Mutating a minibinder against a Clostridiaceae transporter

The target was a transporter from Clostridiaceae, possibly a single domain of it.

Target sequence: MKKSFILEQCRRIEVIHSEESEEAKANNEKWLIVYNEGYKEVINDFKSLLKSTGSNMGIGKNEKQVLKKWLKKVIKQSHSNIAELDKKYNYVNNIEEISEEDKINYNFNFGMDCMAYTLIDILERKLYVNKLK

Starting binder sequence: MKEYNLKKLEEDAEKLIEGFPGKSFAAQQIVNTAYNAVKEGLIKDDIGKLMFKVYIQRLKQIAKKLKDKELKKLLESFIKELE

Predicted complex (target, then binder):
């Protein structure tokens, strides 16, 4: 798989995210703004890892496993962070008691989780950004 | 333990992803993530079950705010398949 293909998917995601973030700001959708920052964190780190993984010719099966393993670590950490917040507030029963800081932490990790899954699907060729036009 | 029709669920997820406008990328990702949690068998331990509830809760919130009535019905149907 060529690195340029994956980087082009990342570039298209970044354009779509920028547009979504601007619309969220215009509509005062705070959760979505923070979600898109979590997205940005994962995609920036992923691009750095991709550039240092494999060769200029591309990535093979072993390199994809390294990238997927890293993305699964992102998922695991984001799930652990959300689970910690859920225990603290009993999210279902105490949603009004969640501080603004904890809502930010919650939605940031949610964006990281979903972005990591999206990148795994791109690596496995299960979902292409061109289907998301 | 709930049994899923994975083929139907995949088809419904694809319809939803294709139906969302281009600036609704978060909605598309959350639909895709919820589908993957089912397909990959990630709803087994306490954390996996919690995250699945998190995905469903956000999808319900998105459905509540949708103005497109046909897309809203499709998303609500998808949520019922997941629950």
């Amino acid at each position: 798989m060529k690195k340029s293909f994956i980087l082009e998917q990342c570039r298209r995601i970044e354009v779509i995210h920028s547009e979504e973030s601007e619309e969220a700001k215009a509509n005062n959708e705070k959760w979505l703004i923070v979600y898109n920052e979590g997205y940005k964190e994962v995609i920036n780190d992923f691009k750095s890892l991709l550039k240092s993984t494999g060769s200029n010719m591309g990535i093979g099966k072993n390199e994809k496993q390294v990238l997927k393993k890293w993305l699964k670590k992102v998922i695991k950490q984001s799930h652990s962070n959300i689970a910690e917040l859920d225990k603290k507030y009993n999210y279902v029963n105490n949603i009004e008691e969640i501080s603004e800081e904890d809502k930010i932490n919650y939605n940031f990790n949610f964006g990281m989780d979903c972005m990591a899954y999206t990148l795994i699907d791109i690596l496995e060729r299960k979902l292409y950004v061109n289907k998301l036009k | 333990m709930k049994e899923y029709n994975l083929k139907k669920l995949e088809e419904d997820a694809e319809k939803l992803i294709e139906g969302f406008p281009g600036k609704s990328f978060a909605a598309q990702q959350i639909v895709n993530t919820a589908y993957n949690a089912v397909k990959e068998g990630l709803i087994k331990d306490d954390i996996g079950k919690l995250m699945f509830k998190v995905y469903i809760q956000r999808l319900k919130q998105i459905a509540k705010k949708l103005k497109d009535k046909e897309l809203k019905k499709l998303l609500e149907s998808f949520i019922k398949e997941l629950e």

All structures and binding outcomes here were predicted by computation, and none was measured.

The first variant carried L50F, in helix 3 of the binder, where leucine lay against target A83 and D86. Under L50F, predicted affinity for the target went down, and the starting design remained the parent. The phenylalanine kept D86, left A83 and reached target I82, V92 and Y106. Touching more of the target is not necessarily fitting it better, and a rigid ring may have suited this spot less well than leucine.

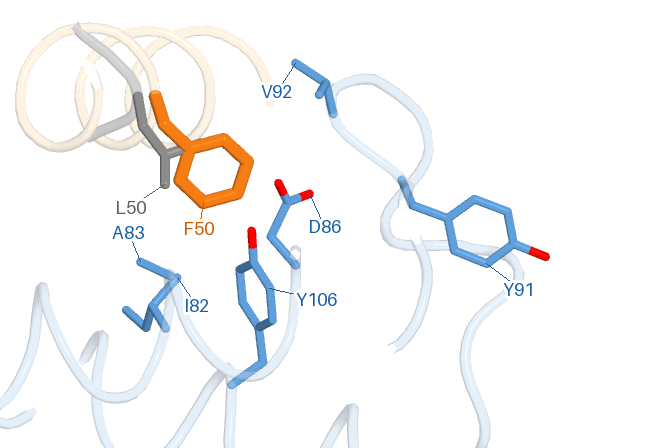
L50F with target I82, A83, D86, V92 and Y106, showing the old side chain in gray, the new one in orange and target residues in blue. In every panel, a dashed line is a polar contact in that particular model; the text follows the consensus of the predictions, so the two can differ.

A26Y changed an alanine in helix 2 that touched target Y35 and made a backbone hydrogen bond to target E20. Against the parent, A26Y likely lost on predicted binding, and it was dropped. The tyrosine kept both contacts and added target W31, L32 and F110. However, hydrogen bonds disappeared from binder F25 to target E20, binder Q29 to target Y35, and binder N32 to target D121. The large side chain probably nudged the helix out of position.

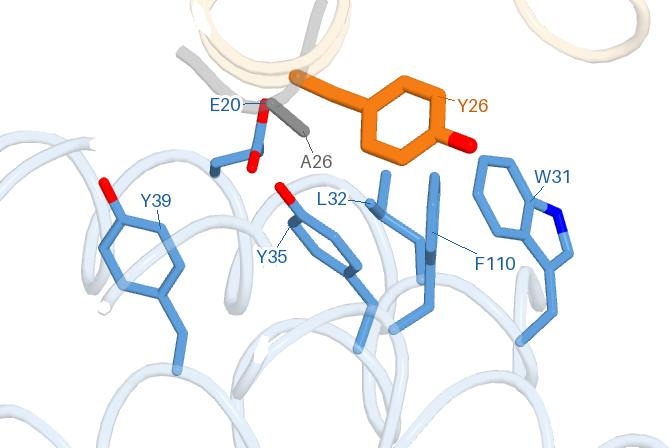
A26Y with target E20, W31, L32, Y35 and F110.

T33V replaced a helix 2 threonine that rested on target C114 and Y117. The T33V variant probably bound more strongly, according to the prediction, and became the parent. Valine touched the same residues. It has nearly the shape of threonine, with a methyl in place of the hydroxyl, so it plausibly spared the cost of burying a polar group on a nonpolar patch. Elsewhere, binder E18 gained a salt bridge to target K131, while binder F25 lost touch with target I13 and Y39.

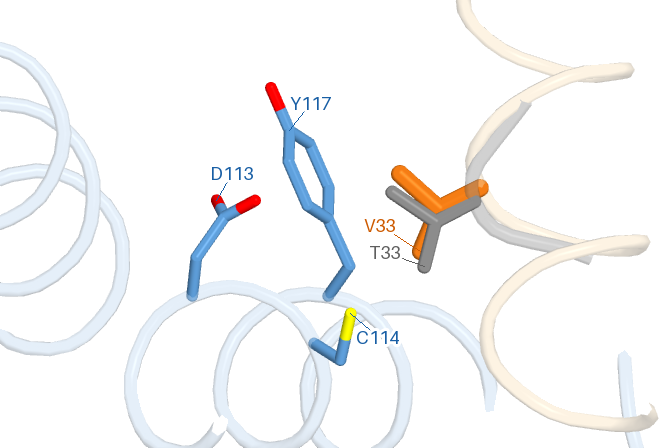
T33V with target D113, C114 and Y117.

R58L altered a helix 3 arginine that lay against target W31 and F110 and hydrogen bonded to target N107. The predicted affinity class for R58L was compromised, so the parent stayed. Leucine retained only F110. Binder I30 and Y55 also came away from F110, and binder V54 moved from target Y106 to Y91. The branched side chain may have upset the way its neighbors settled on this aromatic surface.

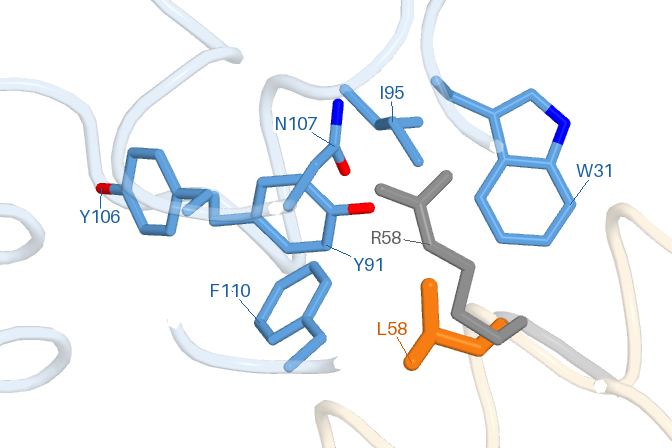
R58L with target W31, Y91, Y106, N107 and F110.

R58G changed the same arginine, with its contacts to target W31, N107 and F110, to glycine. Under R58G, predicted affinity went up, and the parent now carried T33V and R58G. Glycine only grazed W31 and F110, but binder F25 regained target I13 and Y39, and binder I30 regained target Y35. The N107 hydrogen bond was therefore dispensable, and its loss alone could not explain the leucine result. Removing bulk here may have let the binder seat better, despite glycine's usual cost to a helix.

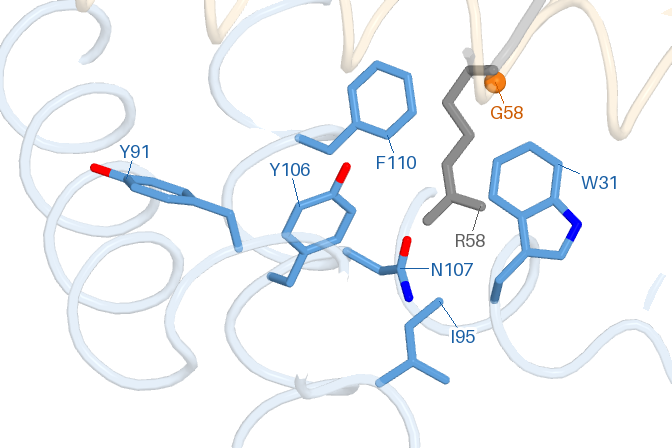
R58G with target W31, Y106, N107 and F110.

I30G removed a helix 2 side chain that sat against target Y35 and F110. Against the parent, I30G likely lost by a wide margin in predicted binding and was discarded. Glycine made no lasting contact, and binder A26 also lost Y35. The mutation probably left a hollow beside the aromatic rings and may have loosened the helix as well.

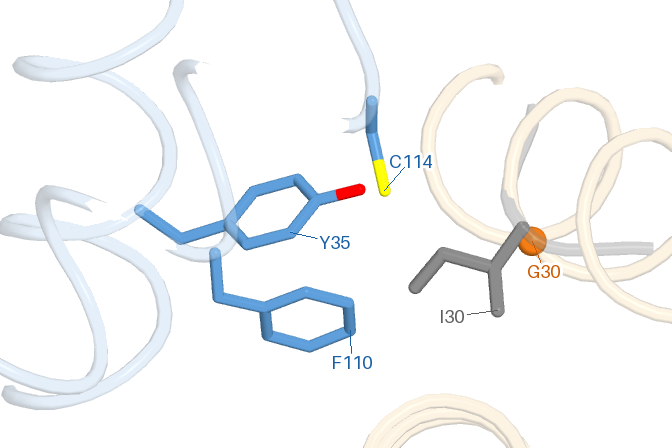
I30G with target Y35, F110 and C114.

I47M exchanged a helix 3 isoleucine that touched target H79. The I47M variant was predicted to bind about as strongly as the parent and was not adopted. Methionine kept H79 and extended to target A83, while binder M51 lost contact with target D113. Either hydrophobic side chain seemed adequate here.

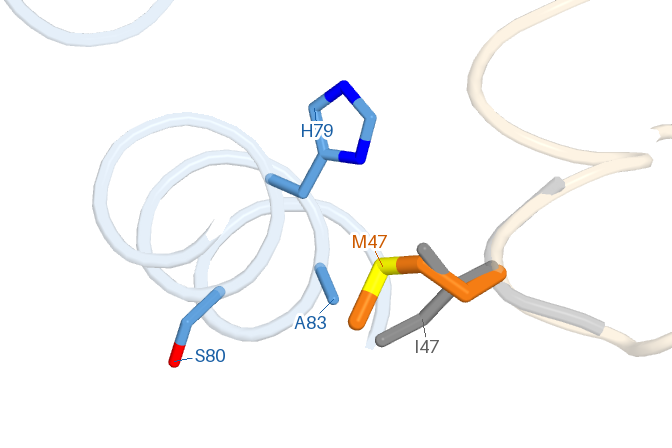
I47M with target H79, S80 and A83.

Q61K put lysine in place of a helix 3 glutamine that leaned on target W31. The predicted affinity class for Q61K was essentially unaltered, and the parent was retained. Lysine leaned on W31 too. Both residues can lay methylene groups against a ring, which may have mattered more than the chemistry of the tip.

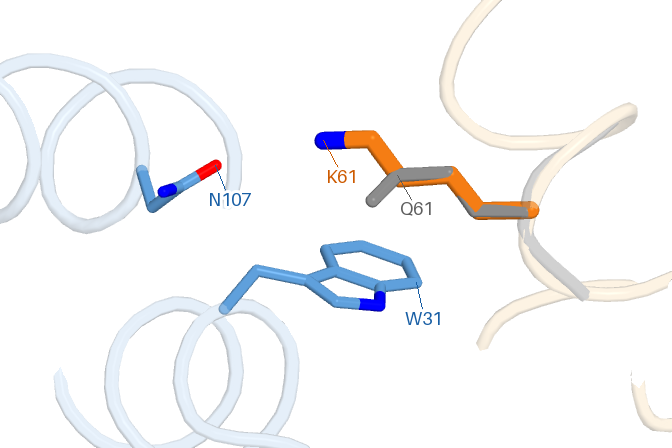
Q61K with target W31 and N107.

A26R returned to the helix 2 alanine beside target Y35, whose backbone bonded to target E20. Under A26R, predicted affinity fell sharply, and the mutation was rejected. Arginine touched target L32 and Y35, but the backbone bond vanished and no salt bridge to E20 replaced it. Binder I30 lost Y35, and binder I62 lost target W31. Together with A26Y, this suggested that the position had little room for a large side chain, with a charge beside nonpolar residues perhaps adding to the cost.

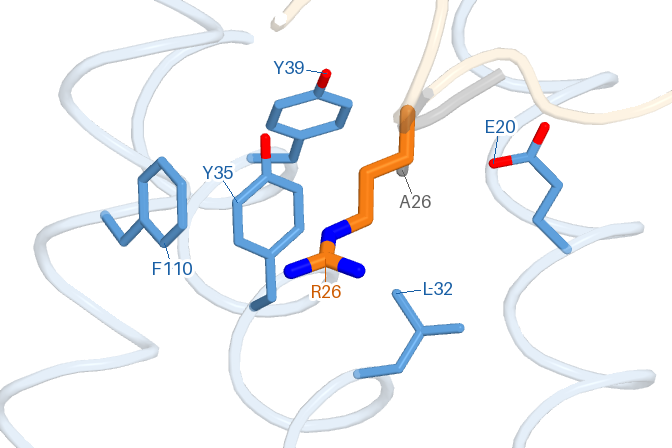
A26R with target E20, L32, Y35 and F110.

Q29E placed a negative charge in helix 2, where glutamine touched and hydrogen bonded to target Y39 and T118. Against the parent, Q29E likely tied on predicted binding, so glutamine stayed. Glutamate gave up T118, kept Y39 and formed hydrogen bonds to target H17 and Y35. This polar cluster apparently offered alternative partners, and the new bonds may have just offset what was lost.

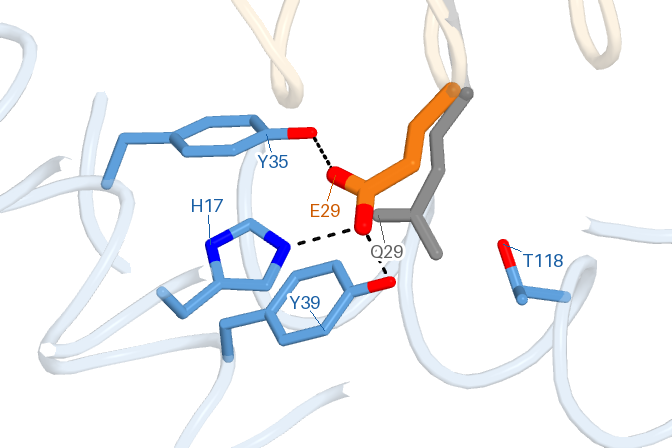
Q29E with target H17, Y35, Y39 and T118.

E18R reversed the charge of a helix 1 residue that had no persistent target contact in the current parent. The E18R variant probably bound about as strongly in the model and was not kept. Arginine found no partner either, consistent with a position lying outside the interface.

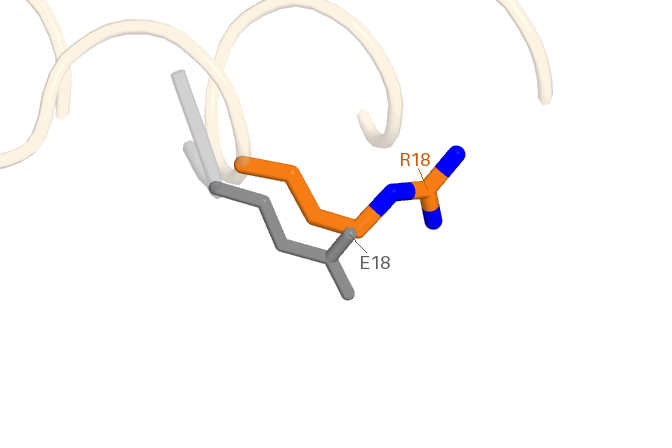
E18R, with no target residue near enough to be drawn.

F25M replaced a helix 2 phenylalanine that nestled against target I13, I16, Y39 and V129 and bonded through its backbone to target E20. The predicted affinity class for F25M was much the same, and the parent stood. Methionine preserved these contacts, except that target L132 took the place of V129. The patch seemed to accept a sizable hydrophobic group without requiring a ring.

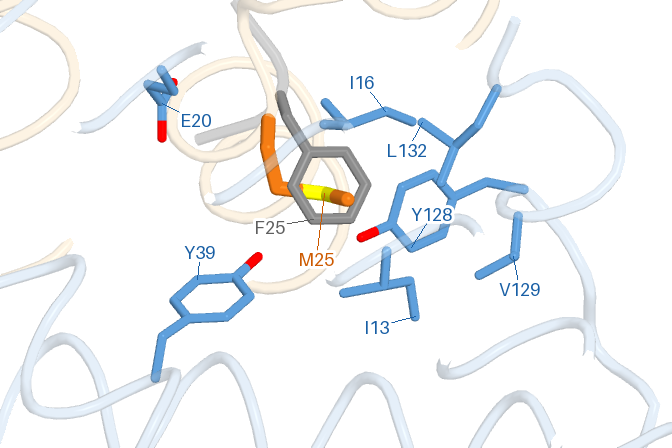
F25M with target I13, I16, E20, Y39, V129 and L132.

E18K substituted lysine for the helix 1 glutamate, which still lacked a regular partner on the target. Under E18K, predicted affinity held steady, and the parent was unchanged. Like arginine, lysine stayed clear of the target, so its charge presumably had little to act on.

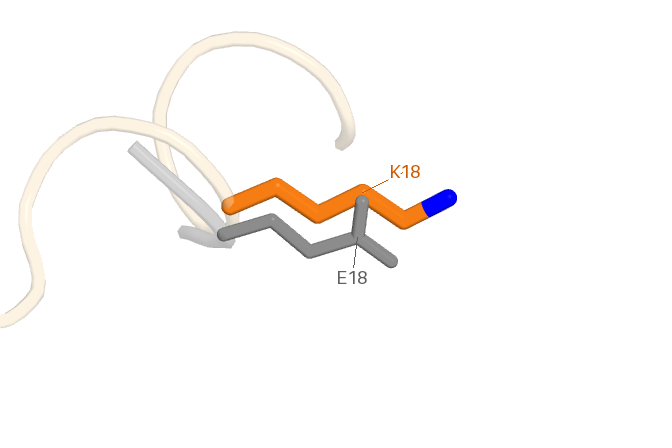
E18K, with no target residue within drawing range.

E18D shortened that same unengaged glutamate while keeping its charge. Against the parent, E18D was a likely tie on predicted binding and was set aside. Aspartate only brushed target K131. With either charge giving similar results, the occasional salt bridge from this position to K131 probably contributed little.

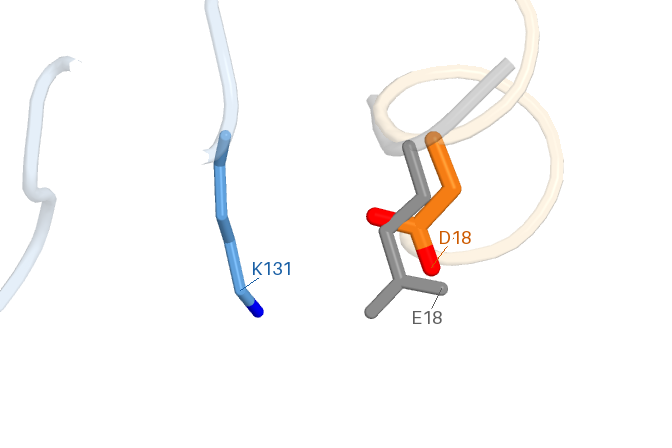
E18D with target K131.

I30A trimmed the helix 2 isoleucine on target Y35 and F110 to a methyl group. The I30A variant was predicted to bind far less strongly, and isoleucine was retained. Alanine kept no consistent contact with the target. Because alanine favors helices yet also fared badly, the missing hydrophobic bulk was a likelier cause of both losses at this position than glycine's flexibility.

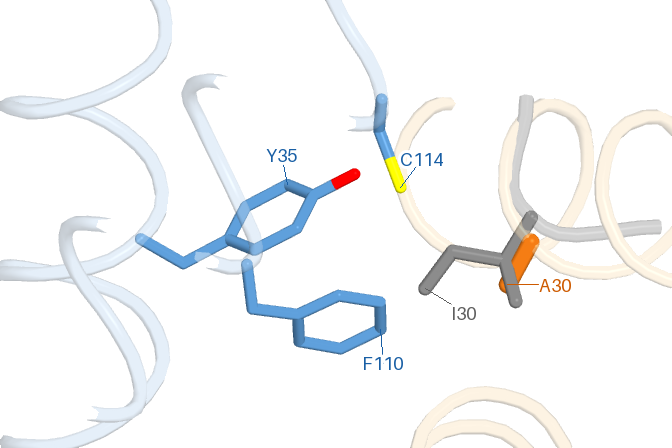
I30A with target Y35, F110 and C114.

Q57N shortened a helix 3 glutamine that had no sustained contact with the target. The predicted affinity class for Q57N was improved, and the mutation joined T33V and R58G in the parent. Asparagine made only glancing contact with target Y106. In helix 2, binder Q29 shifted its packing from target Y39 to C114, and binder A26 lost its backbone bond to target E20. These contacts did not clearly explain the gain.

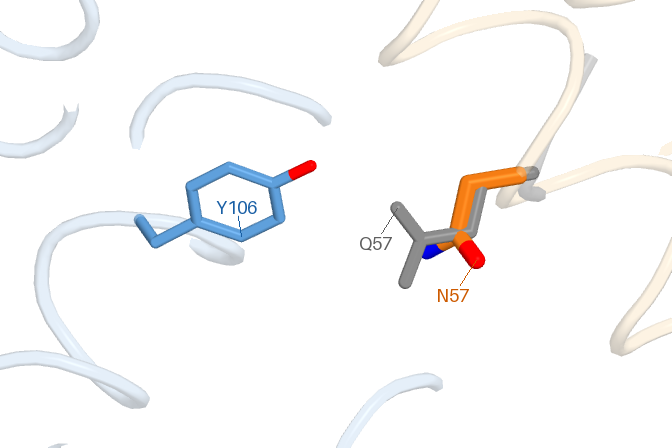
Q57N with target Y106.

The best design overall combined T33V, Q57N and R58G, and was predicted to bind far better than the starting design, with a confidently modelled interface.

Final binder sequence: MKEYNLKKLEEDAEKLIEGFPGKSFAAQQIVNVAYNAVKEGLIKDDIGKLMFKVYINGLKQIAKKLKDKELKKLLESFIKELE

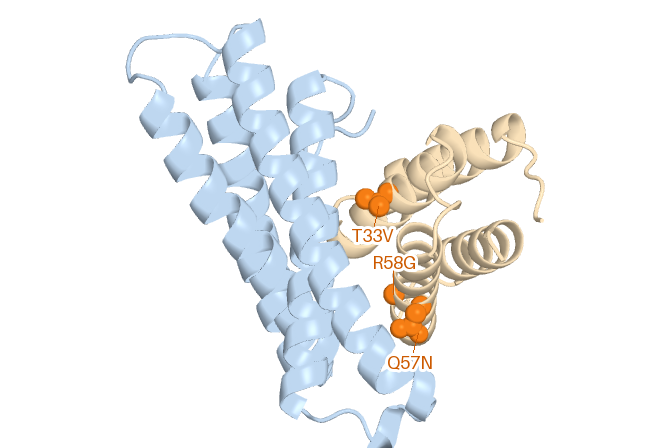
The whole final complex, with the target in pale blue, the binder in pale orange and the side chains that differ from the start as orange spheres.

The predictions favored a binder that laid helices 2 and 3 on the target with closely fitted hydrophobic side chains. In helix 2, position 30 needed bulk like isoleucine's against target Y35 and F110. Position 33 preferred valine to threonine on target C114 and Y117, and position 25 accepted phenylalanine or methionine against target I13, I16 and Y39. Position 26 did best as a small alanine, while position 29 took glutamine or glutamate as a hydrogen bonding partner for the target's tyrosines.

In helix 3, the predictions favored leucine over phenylalanine at position 50, near target I82, A83 and D86, with glycine at 58 and asparagine at 57. Isoleucine or methionine served at 47 beside target H79, and glutamine or lysine at 61 beside target W31. Binder M51, V54, Y55 and I62 also supported the modelled interface, as did the hydrogen bond from binder N32 to target D121, but these residues were never varied.

The changes to avoid, by these predictions, were shrinking position 30, enlarging 26, and placing phenylalanine at 50 or leucine at 58. Changing the charge at binder position 18 offered no predicted benefit.